User: I have two sequences here, a target enzyme and a nanobody meant to bind it.
Target, a methylated-DNA--protein-cysteine methyltransferase from Opitutaceae: MNTYFCATLSTPCGPFSLCVDATGALVATAFGDTTALHGRLKSCQRLDDNSSVGATEGATSYHLIGDKCRVAPWVEEVRAYFAEERRDFDLPLAAIGSAFQQRVWSALRSIPFGETRSYGDLARALGTAPRAVGRANATNPICLIVPCHRVIGADGSLTGFAFGENIKRQLLEHERSVAMAPARTLAATG
Starting nanobody: QVQLVESGGGLVQAGASLRLSCAASGSSVSGLFPYFGWYRQAPGKQRELVAAIRSALSITNYADSVKGRFTISRDRAKNMVYLQMNSLKPEDTAVYYCNFWLATLTRVEDSWGQGTQVTVSS

Structure prediction before any mutation:
Amino acid sequence: MNTYFCATLSTPCGPFSLCVDATGALVATAFGDTTALHGRLKSCQRLDDNSSVGATEGATSYHLIGDKCRVAPWVEEVRAYFAEERRDFDLPLAAIGSAFQQRVWSALRSIPFGETRSYGDLARALGTAPRAVGRANATNPICLIVPCHRVIGADGSLTGFAFGENIKRQLLEHERSVAMAPARTLAATG
Amino acid sequence: QVQLVESGGGLVQAGASLRLSCAASGSSVSGLFPYFGWYRQAPGKQRELVAAIRSALSITNYADSVKGRFTISRDRAKNMVYLQMNSLKPEDTAVYYCNFWLATLTRVEDSWGQGTQVTVSS
Repeated sequence: MNTYFCATLSTPCGPFSLCVDATGALVATAFGDTTALHGRLKSCQRLDDNSSVGATEGATSYHLIGDKCRVAPWVEEVRAYFAEERRDFDLPLAAIGSAFQQRVWSALRSIPFGETRSYGDLARALGTAPRAVGRANATNPICLIVPCHRVIGADGSLTGFAFGENIKRQLLEHERSVAMAPARTLAATG
Repeated sequence: QVQLVESGGGLVQAGASLRLSCAASGSSVSGLFPYFGWYRQAPGKQRELVAAIRSALSITNYADSVKGRFTISRDRAKNMVYLQMNSLKPEDTAVYYCNFWLATLTRVEDSWGQGTQVTVSS
């Protein structure tokens, strides 16, 4: 039984929920309330691919407890991201996944704020196929912080984001606007 | 295309207040992440940023010369942007322009109003 601590904050893209483990490391995020967070946790942390006969309800069970204090450092980093005060995230992550998923998620974190890469670009860098990158991108448990929204189709398509193309577009437009609008930020940097 | 119409300029004495209004129209005006700004240009000088607001976050930035005297605000329901100018000084004399700025995935939208004159006499 894993115990996770969660909180929800308002963002320009709607409610955003996060959970951390007992050490304060970020385990999962979702655009939405705690219902969306539960859905993400179950989707991204499915039981291994052994027979469904061997799988039990609760084999990867968790208990989700609301605790704003434990999550507050992450809430502040997300607030600062949308407030144009922060472009990256510095606090520890505890994403659960295969060695290959971890390699893809690490490569996502190397994509700079305001930039994008194609699935093919990442596949070439990782020595794998674009379909495999796409699957790992779609199973990213920590959206926004591990920037799966920064990966797009070679034709510019926005498919493959777990929370829909509208939120993906909003995140990309936020980042591009911040990166490209230096005249707007002169007083803010002072 | 976003269109912007400024109003509220005029001639006032030093120390007075004035409120500028900018009516915005266009499909991208109601988005979450556009920047709205007020800029000014005095004769013989370059256009300079006075104040900016990011619509959905109410994040504001001000030129040092106007901090504490000017306030930018937005009425999203009416698609209006305001600049409240208090304790006006002769050096605030300029044409004031409303600006809309948004980087979409494919292009930059950078729209300007025609400007409204503010003159502050001593």
Where does the nanobody sit?

Model: In the computed model it lies on a surface built from several stretches of the target: a loop at P12 and C13, a patch at F82, A83 and E84, and helical residues running from R169 through E173 and S177 to M180 and R184. CDR1 reaches P12, E84 and Q170 through F33 and Y35. CDR2 places R54 against E84 and L57 against P12 and F82. CDR3 covers the R176 to R184 side, with W101 at its centre. Binder residues are numbered sequentially along the chain, not by an antibody scheme. Structures and outcomes alike are a prediction model's opinion of the interface; nothing here was measured in a lab.

User: If you have time, could you check whether Y35->R gives the target a stronger partner than the starting design?

Model: Yes, a stronger partner is predicted, so R35 enters the working design. In CDR1, Y35 hydrogen-bonds to the target's E84 and packs against E84 and S177. R35 forms a salt bridge with E84, hydrogen-bonds to S177 and packs on A181. Some neighbouring contacts disappear, including the hydrogen bond from R54 to H174. A likely reason for the gain is charge: arginine is positive and E84 is negative, whereas tyrosine is neutral.

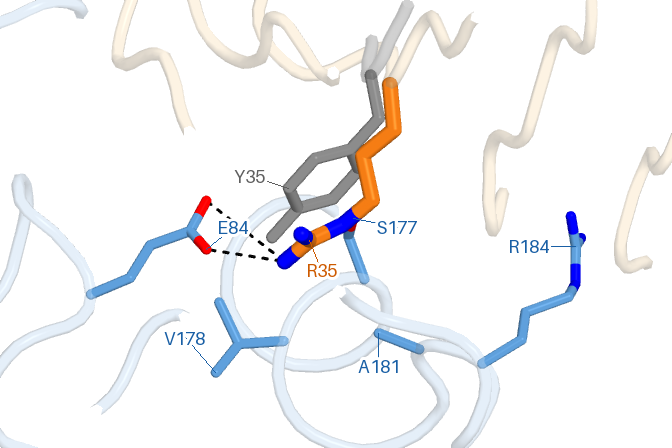
Y35->R, with the old side chain in gray, the new one in orange and target residues E84, S177, V178, A181 and R184 in blue. The close-ups each come from a single predicted structure, whose polar contacts are dashed; the discussion ignores those that don't recur across predictions.

User: How is the predicted favourability of binding affected by G31->S together with T104->Y?

Model: It goes up, and both mutations are kept. In CDR1, G31 has no steady contact, and S31 only grazes the target's E173. In CDR3, T104 offers a backbone hydrogen bond to R176; Y104 gives that up and lays its side chain against R169, L172 and E173. Nearby, L105 loses its packing on L172 and E173, while W101 gains a hydrogen bond to the backbone of S177. The larger aromatic side chain may explain the gain, since it makes most of the new contact, but the two mutations aren't tested apart.

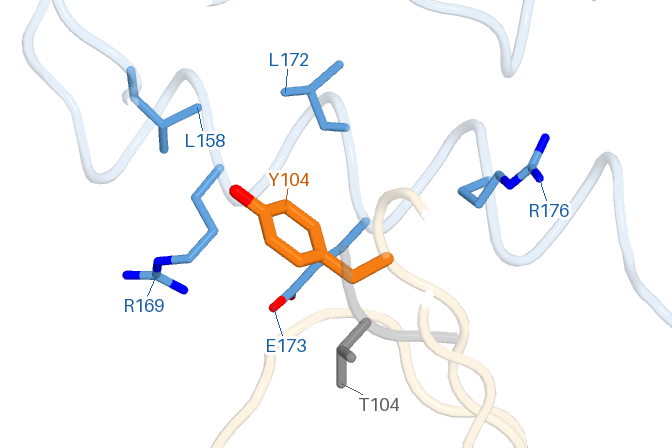
T104->Y beside target residues L158, R169, L172, E173 and R176.

User: Quick question: do L57->I and Y104->T, made together, help the binder bind the target better?

Model: No, the candidate is predicted to bind worse, so the working design keeps L57 and Y104. In CDR2, L57 packs on the target's P12, F82 and A83; I57 keeps P12 and A83 but loses F82. In CDR3, T104 recovers the backbone hydrogen bond to R176 but loses the tyrosine's packing on R169, L172 and E173. F33 also loses contact with C13 and F82. Less side-chain contact in both loops fits the result, though the pair can't be split into separate shares.

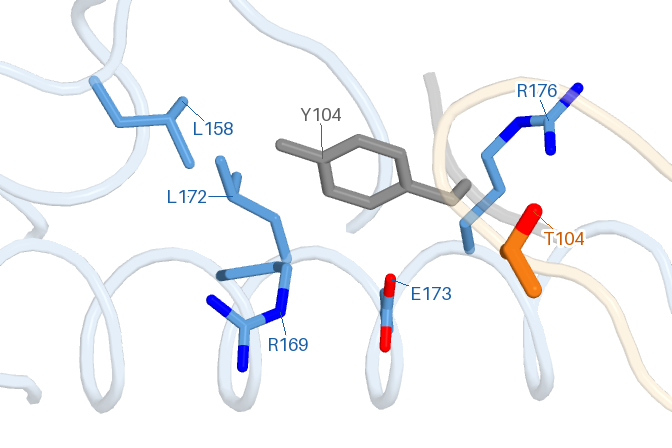
Y104->T beside target residues L158, R169, L172, E173 and R176.

User: Is the pair R54->N and Y104->F a neutral change as far as binding goes?

Model: No, it's predicted to be strongly detrimental, and the candidate is dropped. R54, in CDR2, packs on the target's E84 and forms a salt bridge with it. Y104 packs on R169, L172 and E173. The model doesn't settle on a reliable placement for the variant, so there are no new contacts to compare. Asparagine is shorter and uncharged, so it can't replace the salt bridge, which is one plausible cause. Phenylalanine keeps the ring but drops the hydroxyl, and its share of the loss is unknown.

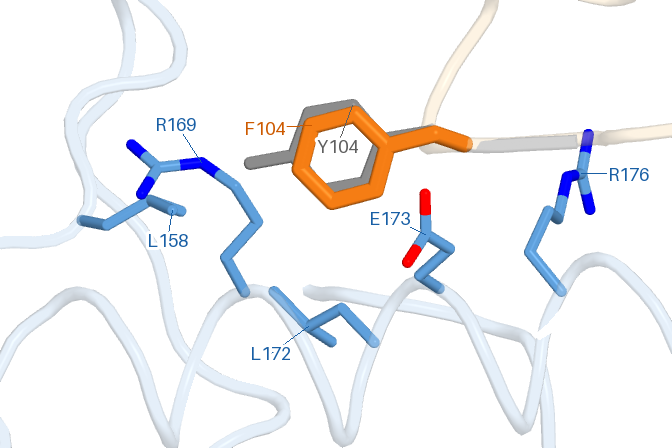
Y104->F beside target residues L158, R169, L172, E173 and R176.

User: Does combining W101->F with Y104->T cost us anything in binding to the target?

Model: Yes, a large loss of binding is predicted, and the working design stays as it is. Both positions are in CDR3. The W101 side chain hydrogen-bonds to the backbone of the target's S177 and packs on M180, A181 and P182, while Y104 covers R169, L172 and E173. Here too the variant has no trustworthy pose. Phenylalanine is smaller and its side chain can't hydrogen-bond, and threonine is much smaller than tyrosine, so either change could contribute.

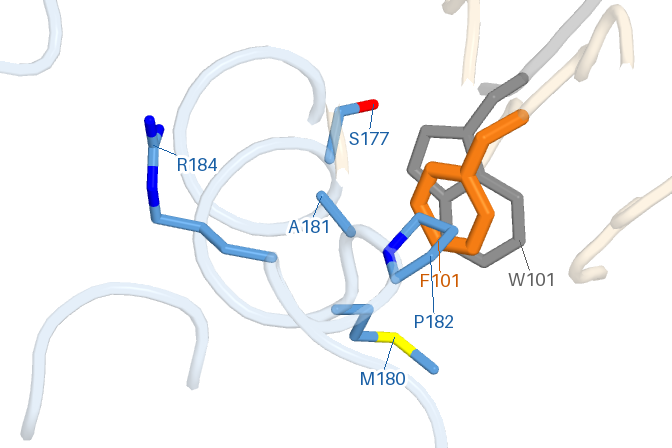
W101->F beside target residues S177, M180, A181, P182 and R184.

User: How does I59->V look for binding?

Model: Unremarkable, with predicted binding about unchanged, so I59 stays. This CDR2 residue packs on the target's A83, and V59 does the same. R35 picks up a contact with T185, without a visible benefit. The two side chains are both greasy and differ little in size, which probably explains why the swap is tolerated.

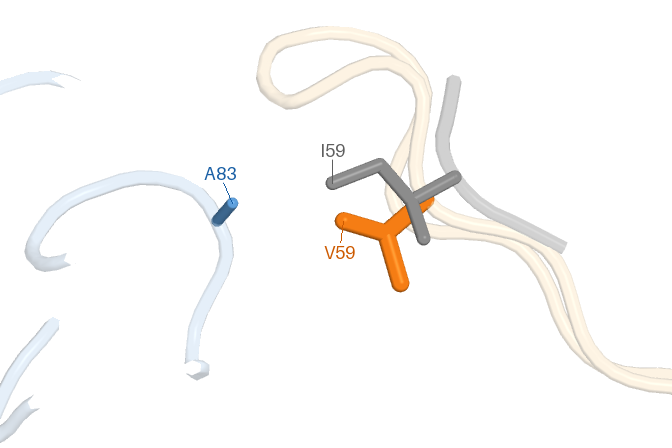
I59->V beside target residue A83.

User: Could you also check whether S31->R with L32->T makes a stronger partner than the working design?

Model: Yes, a stronger one by prediction, and both mutations are carried forward. In CDR1, S31 only brushes the target's E173. R31 forms a salt bridge with E173 and packs along R169, although that places two positive charges close together. L32 packs on P12 and Q170; T32 keeps both contacts and adds a hydrogen bond to Q170. New polar and charged pairings probably help, but the model doesn't say which mutation matters more.

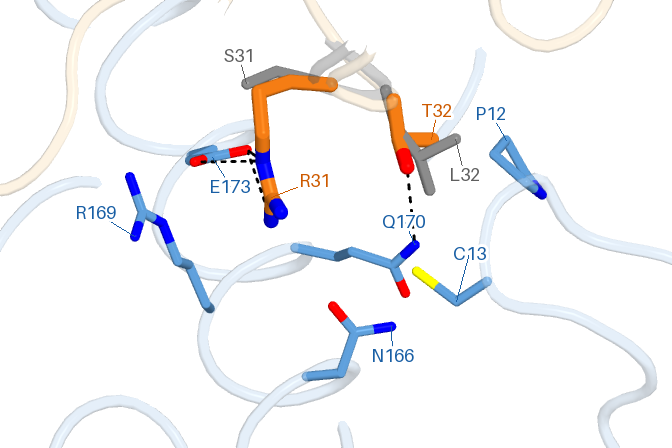
S31->R and L32->T beside target residues P12, C13, N166, R169, Q170 and E173.

User: What does L105->Q do to the predicted favourability of binding?

Model: It goes down sharply, so L105 remains. This CDR3 leucine packs on the target's I152, and its backbone hydrogen-bonds to R176. The model can't place the glutamine variant with confidence. As this is a single mutation, the loss belongs to it alone. A polar side chain is probably a poor match for greasy I152.

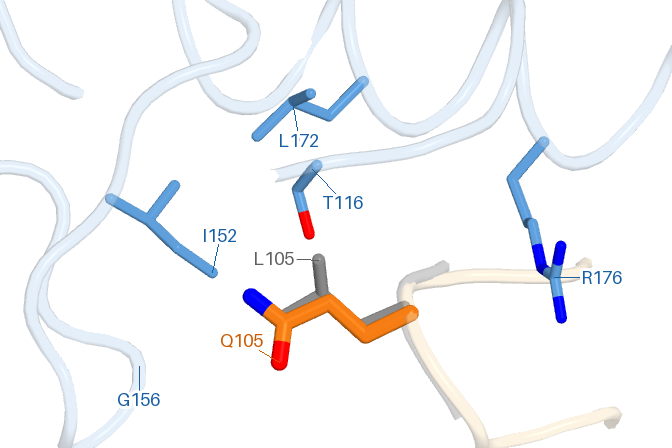
L105->Q beside target residues T116, I152, G156, L172 and R176.

User: Quick question: does R31->K plus D110->Y make the binder bind better?

Model: No, it's predicted to bind far worse, and neither mutation is kept. In CDR1, R31 pairs with the target's E173 and packs on R169. At the far end of CDR3, D110 forms a salt bridge with R184. No dependable pose emerges for the variant. Lysine keeps the positive charge at 31, whereas tyrosine removes the negative charge facing R184. That makes D110->Y a reasonable suspect, but not a proven one.

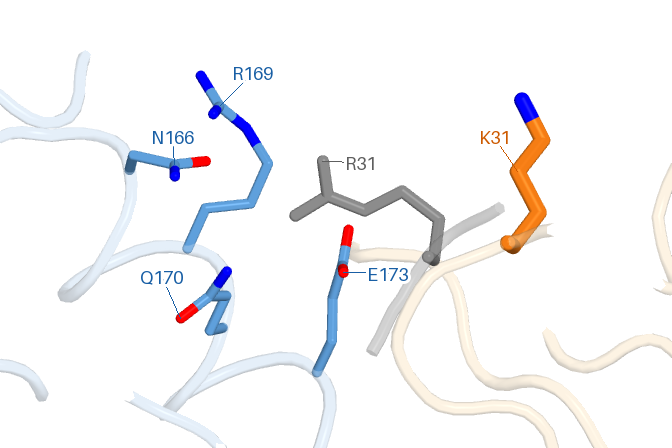
R31->K beside target residues N166, R169, Q170 and E173.

User: Is A56->S together with W101->F neutral for binding?

Model: No, the prediction is heavily detrimental, and the working design is unchanged. In CDR2, S56 still packs on the target's P12, just as A56 does. In CDR3, F101 touches S177, M180 and P182 but loses A181 and the hydrogen bond to the S177 backbone. Contacts with R184 from Y39, N99 and D110 vanish as well. The missing hydrogen bond may be part of the reason, though the mutations come as a pair.

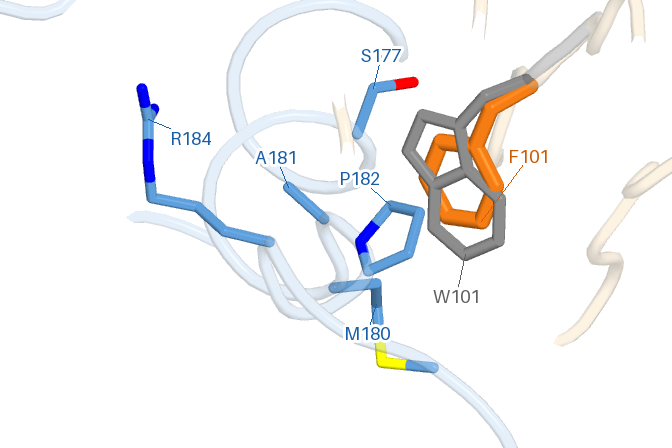
W101->F, from the candidate that also carries A56->S, beside target residues S177, M180, A181, P182 and R184.

User: Does R35->K with Y104->T cost any binding?

Model: Yes, a great deal is predicted to be lost, so R35 and Y104 stay. K35 keeps the salt bridge to the target's E84. T104 trades the tyrosine's packing on R169, L172 and E173 for a backbone hydrogen bond to R176. L105 shifts too, leaving I152 for L158 and L172, and R54 loses its hydrogen bond to H174. The lost tyrosine packing fits a decline, but the contacts don't fully explain its size or clear R35->K of blame.

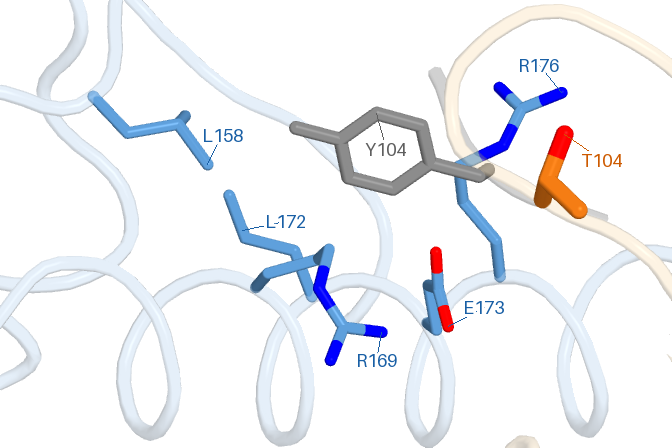
Y104->T, from the candidate that also carries R35->K, beside target residues L158, R169, L172, E173 and R176.

User: How do L102->R and L105->I look together?

Model: Poor; predicted binding deteriorates badly, and both leucines remain. L102, in CDR3, makes only slight contact with the target's E173 and S177, while L105 packs on I152 and hydrogen-bonds to R176 through its backbone. The variant has no confident placement. Isoleucine is as greasy as leucine but shaped differently, and arginine brings in bulk and charge. Nothing here tells us which one does the damage.

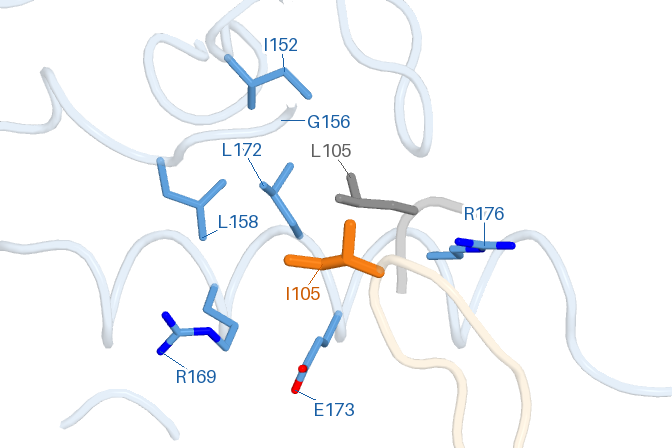
L105->I beside target residues I152, G156, L158, R169, L172, E173 and R176.

User: Would A103->Q with Y104->F give the target a stronger partner than the working design?

Model: No, a much weaker one is predicted, and neither mutation is adopted. A103, in CDR3, packs on the target's R176 and hydrogen-bonds to S177 through its backbone. Y104 beside it packs on R169, L172 and E173. Again the model finds no pose it trusts. Glutamine is much larger than alanine and may not fit where A103 sits, but the missing tyrosine hydroxyl could matter as well.

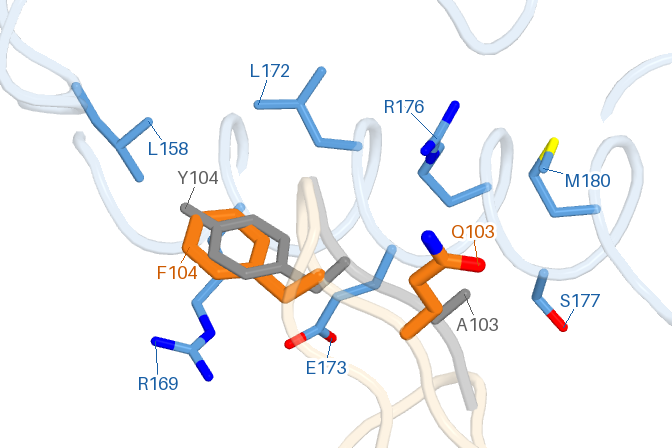
A103->Q and Y104->F beside target residues L158, R169, L172, E173, R176, S177 and M180.

User: And how is predicted binding affected by R31->G plus W101->F?

Model: It goes down by a large margin, so the working design keeps R31 and W101. G31 has no steady contact, which removes the salt bridge to the target's E173 and the packing on R169. F101 still packs on S177, M180, A181 and P182 but lacks the hydrogen bond to the S177 backbone. Y39, N99 and D110 lose their R184 contacts, while Q46, R47 and L49 gain some nearby. Both mutations remove a polar interaction, which fits the decline without dividing it between them.

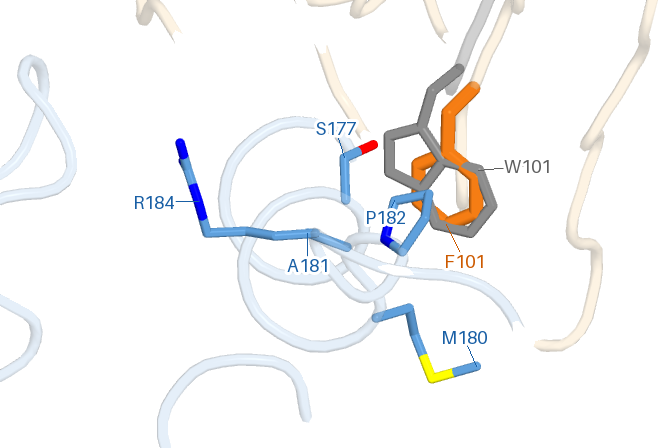
W101->F, from the candidate that also carries R31->G, beside target residues S177, M180, A181, P182 and R184.

User: Quick question: does F33->H improve binding?

Model: No, it's predicted to bind far worse, and F33 stays. This CDR1 residue packs on five target residues: P12, C13, F82, Q170 and H174. The histidine variant has no reliable pose. Histidine is aromatic too, but smaller and more polar, so it probably fills this partly greasy pocket less well.

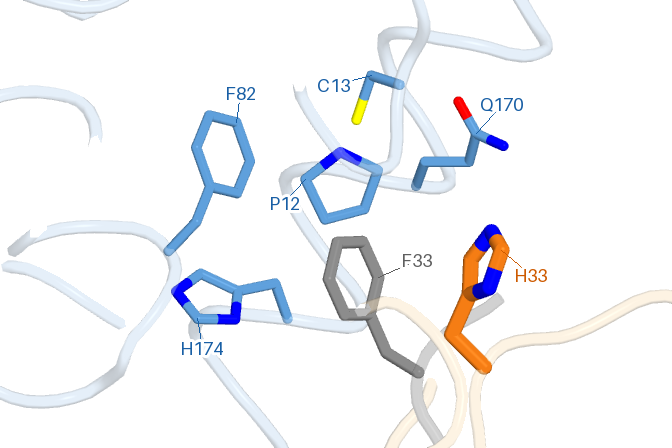
F33->H, with the variant laid onto the earlier design's pose, beside target residues P12, C13, F82, Q170 and H174.

User: Is R35->H a neutral change?

Model: No, it's predicted to be strongly detrimental, and R35 is retained. H35 still hydrogen-bonds to the target's E84, but the salt bridge is gone. So are the hydrogen bond from R54 to H174 and the contacts that D110 and W112 make with R184. Histidine is shorter than arginine and often uncharged, which probably makes it a weaker partner for E84.

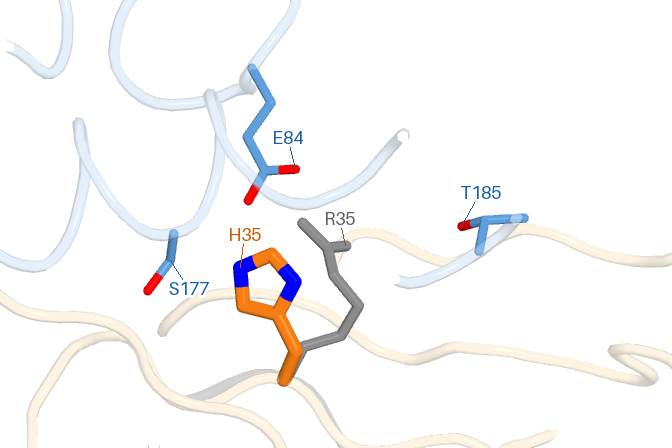
R35->H beside target residues E84, S177 and T185.

User: Does F33->Q cost us anything?

Model: Yes, a large loss of binding is predicted, and F33 is kept. Glutamine would have to replace the phenylalanine's packing on the target's P12, C13, F82, Q170 and H174, and the model gives it no confident pose. It is polar and has no ring, so it is probably a poor substitute on this surface.

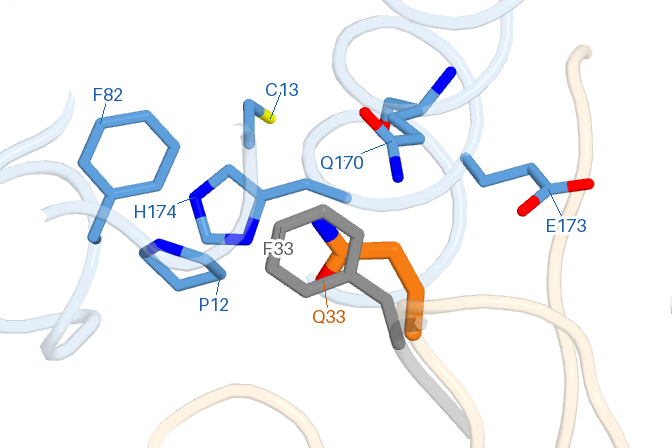
F33->Q, with the variant laid onto the earlier design's pose, beside target residues P12, C13, F82, Q170, E173 and H174.

User: Which design comes out best overall, and what does it look like?

Model: The best is the working design as it now stands: the starting nanobody with G31->R, L32->T, Y35->R and T104->Y. It is predicted to bind far better than the start.
Final nanobody: QVQLVESGGGLVQAGASLRLSCAASGSSVSRTFPRFGWYRQAPGKQRELVAAIRSALSITNYADSVKGRFTISRDRAKNMVYLQMNSLKPEDTAVYYCNFWLAYLTRVEDSWGQGTQVTVSS

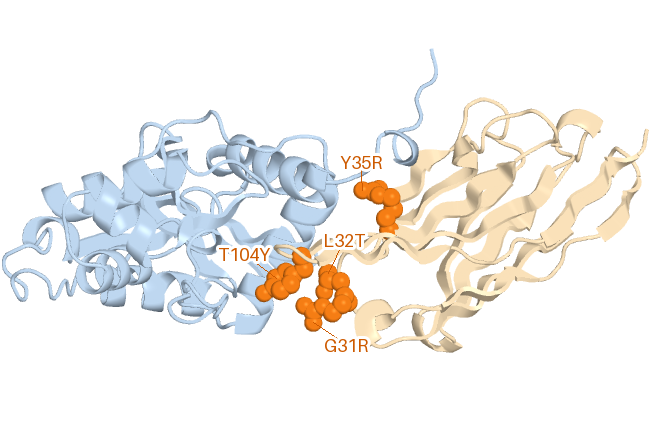
The whole final complex, with the target in pale blue, the binder in pale orange and the side chains that differ from the start as orange spheres.

User: So what does this target want from a binder?

Model: The predictions favor charge matched to charge at the edges and well-fitted greasy or aromatic side chains between them. At 35, arginine facing the target's E84 does better than tyrosine or histidine; lysine was only tried alongside Y104->T, so it remains open. At 33, phenylalanine is strongly favored over histidine or glutamine against P12, C13 and F82. At 105, leucine beats glutamine beside I152, while isoleucine is unresolved.

Other lessons rest on paired mutations. Tyrosine at 104 looks useful across R169, L172 and E173, since every candidate replacing it is predicted to do worse, though always with a second mutation. Tryptophan at 101 looks similar: phenylalanine fails with three different companions. R31 and T32 arrive together, so their gain is shared. R54 facing E84 and D110 facing R184 look worth keeping, but neither was tested alone.

What to avoid, on these predictions, is a polar side chain at 33 or 105, or giving up the positive charge near E84. Position 59 is more forgiving: valine does about as well as isoleucine there. Whether any of these designs really binds is still unknown.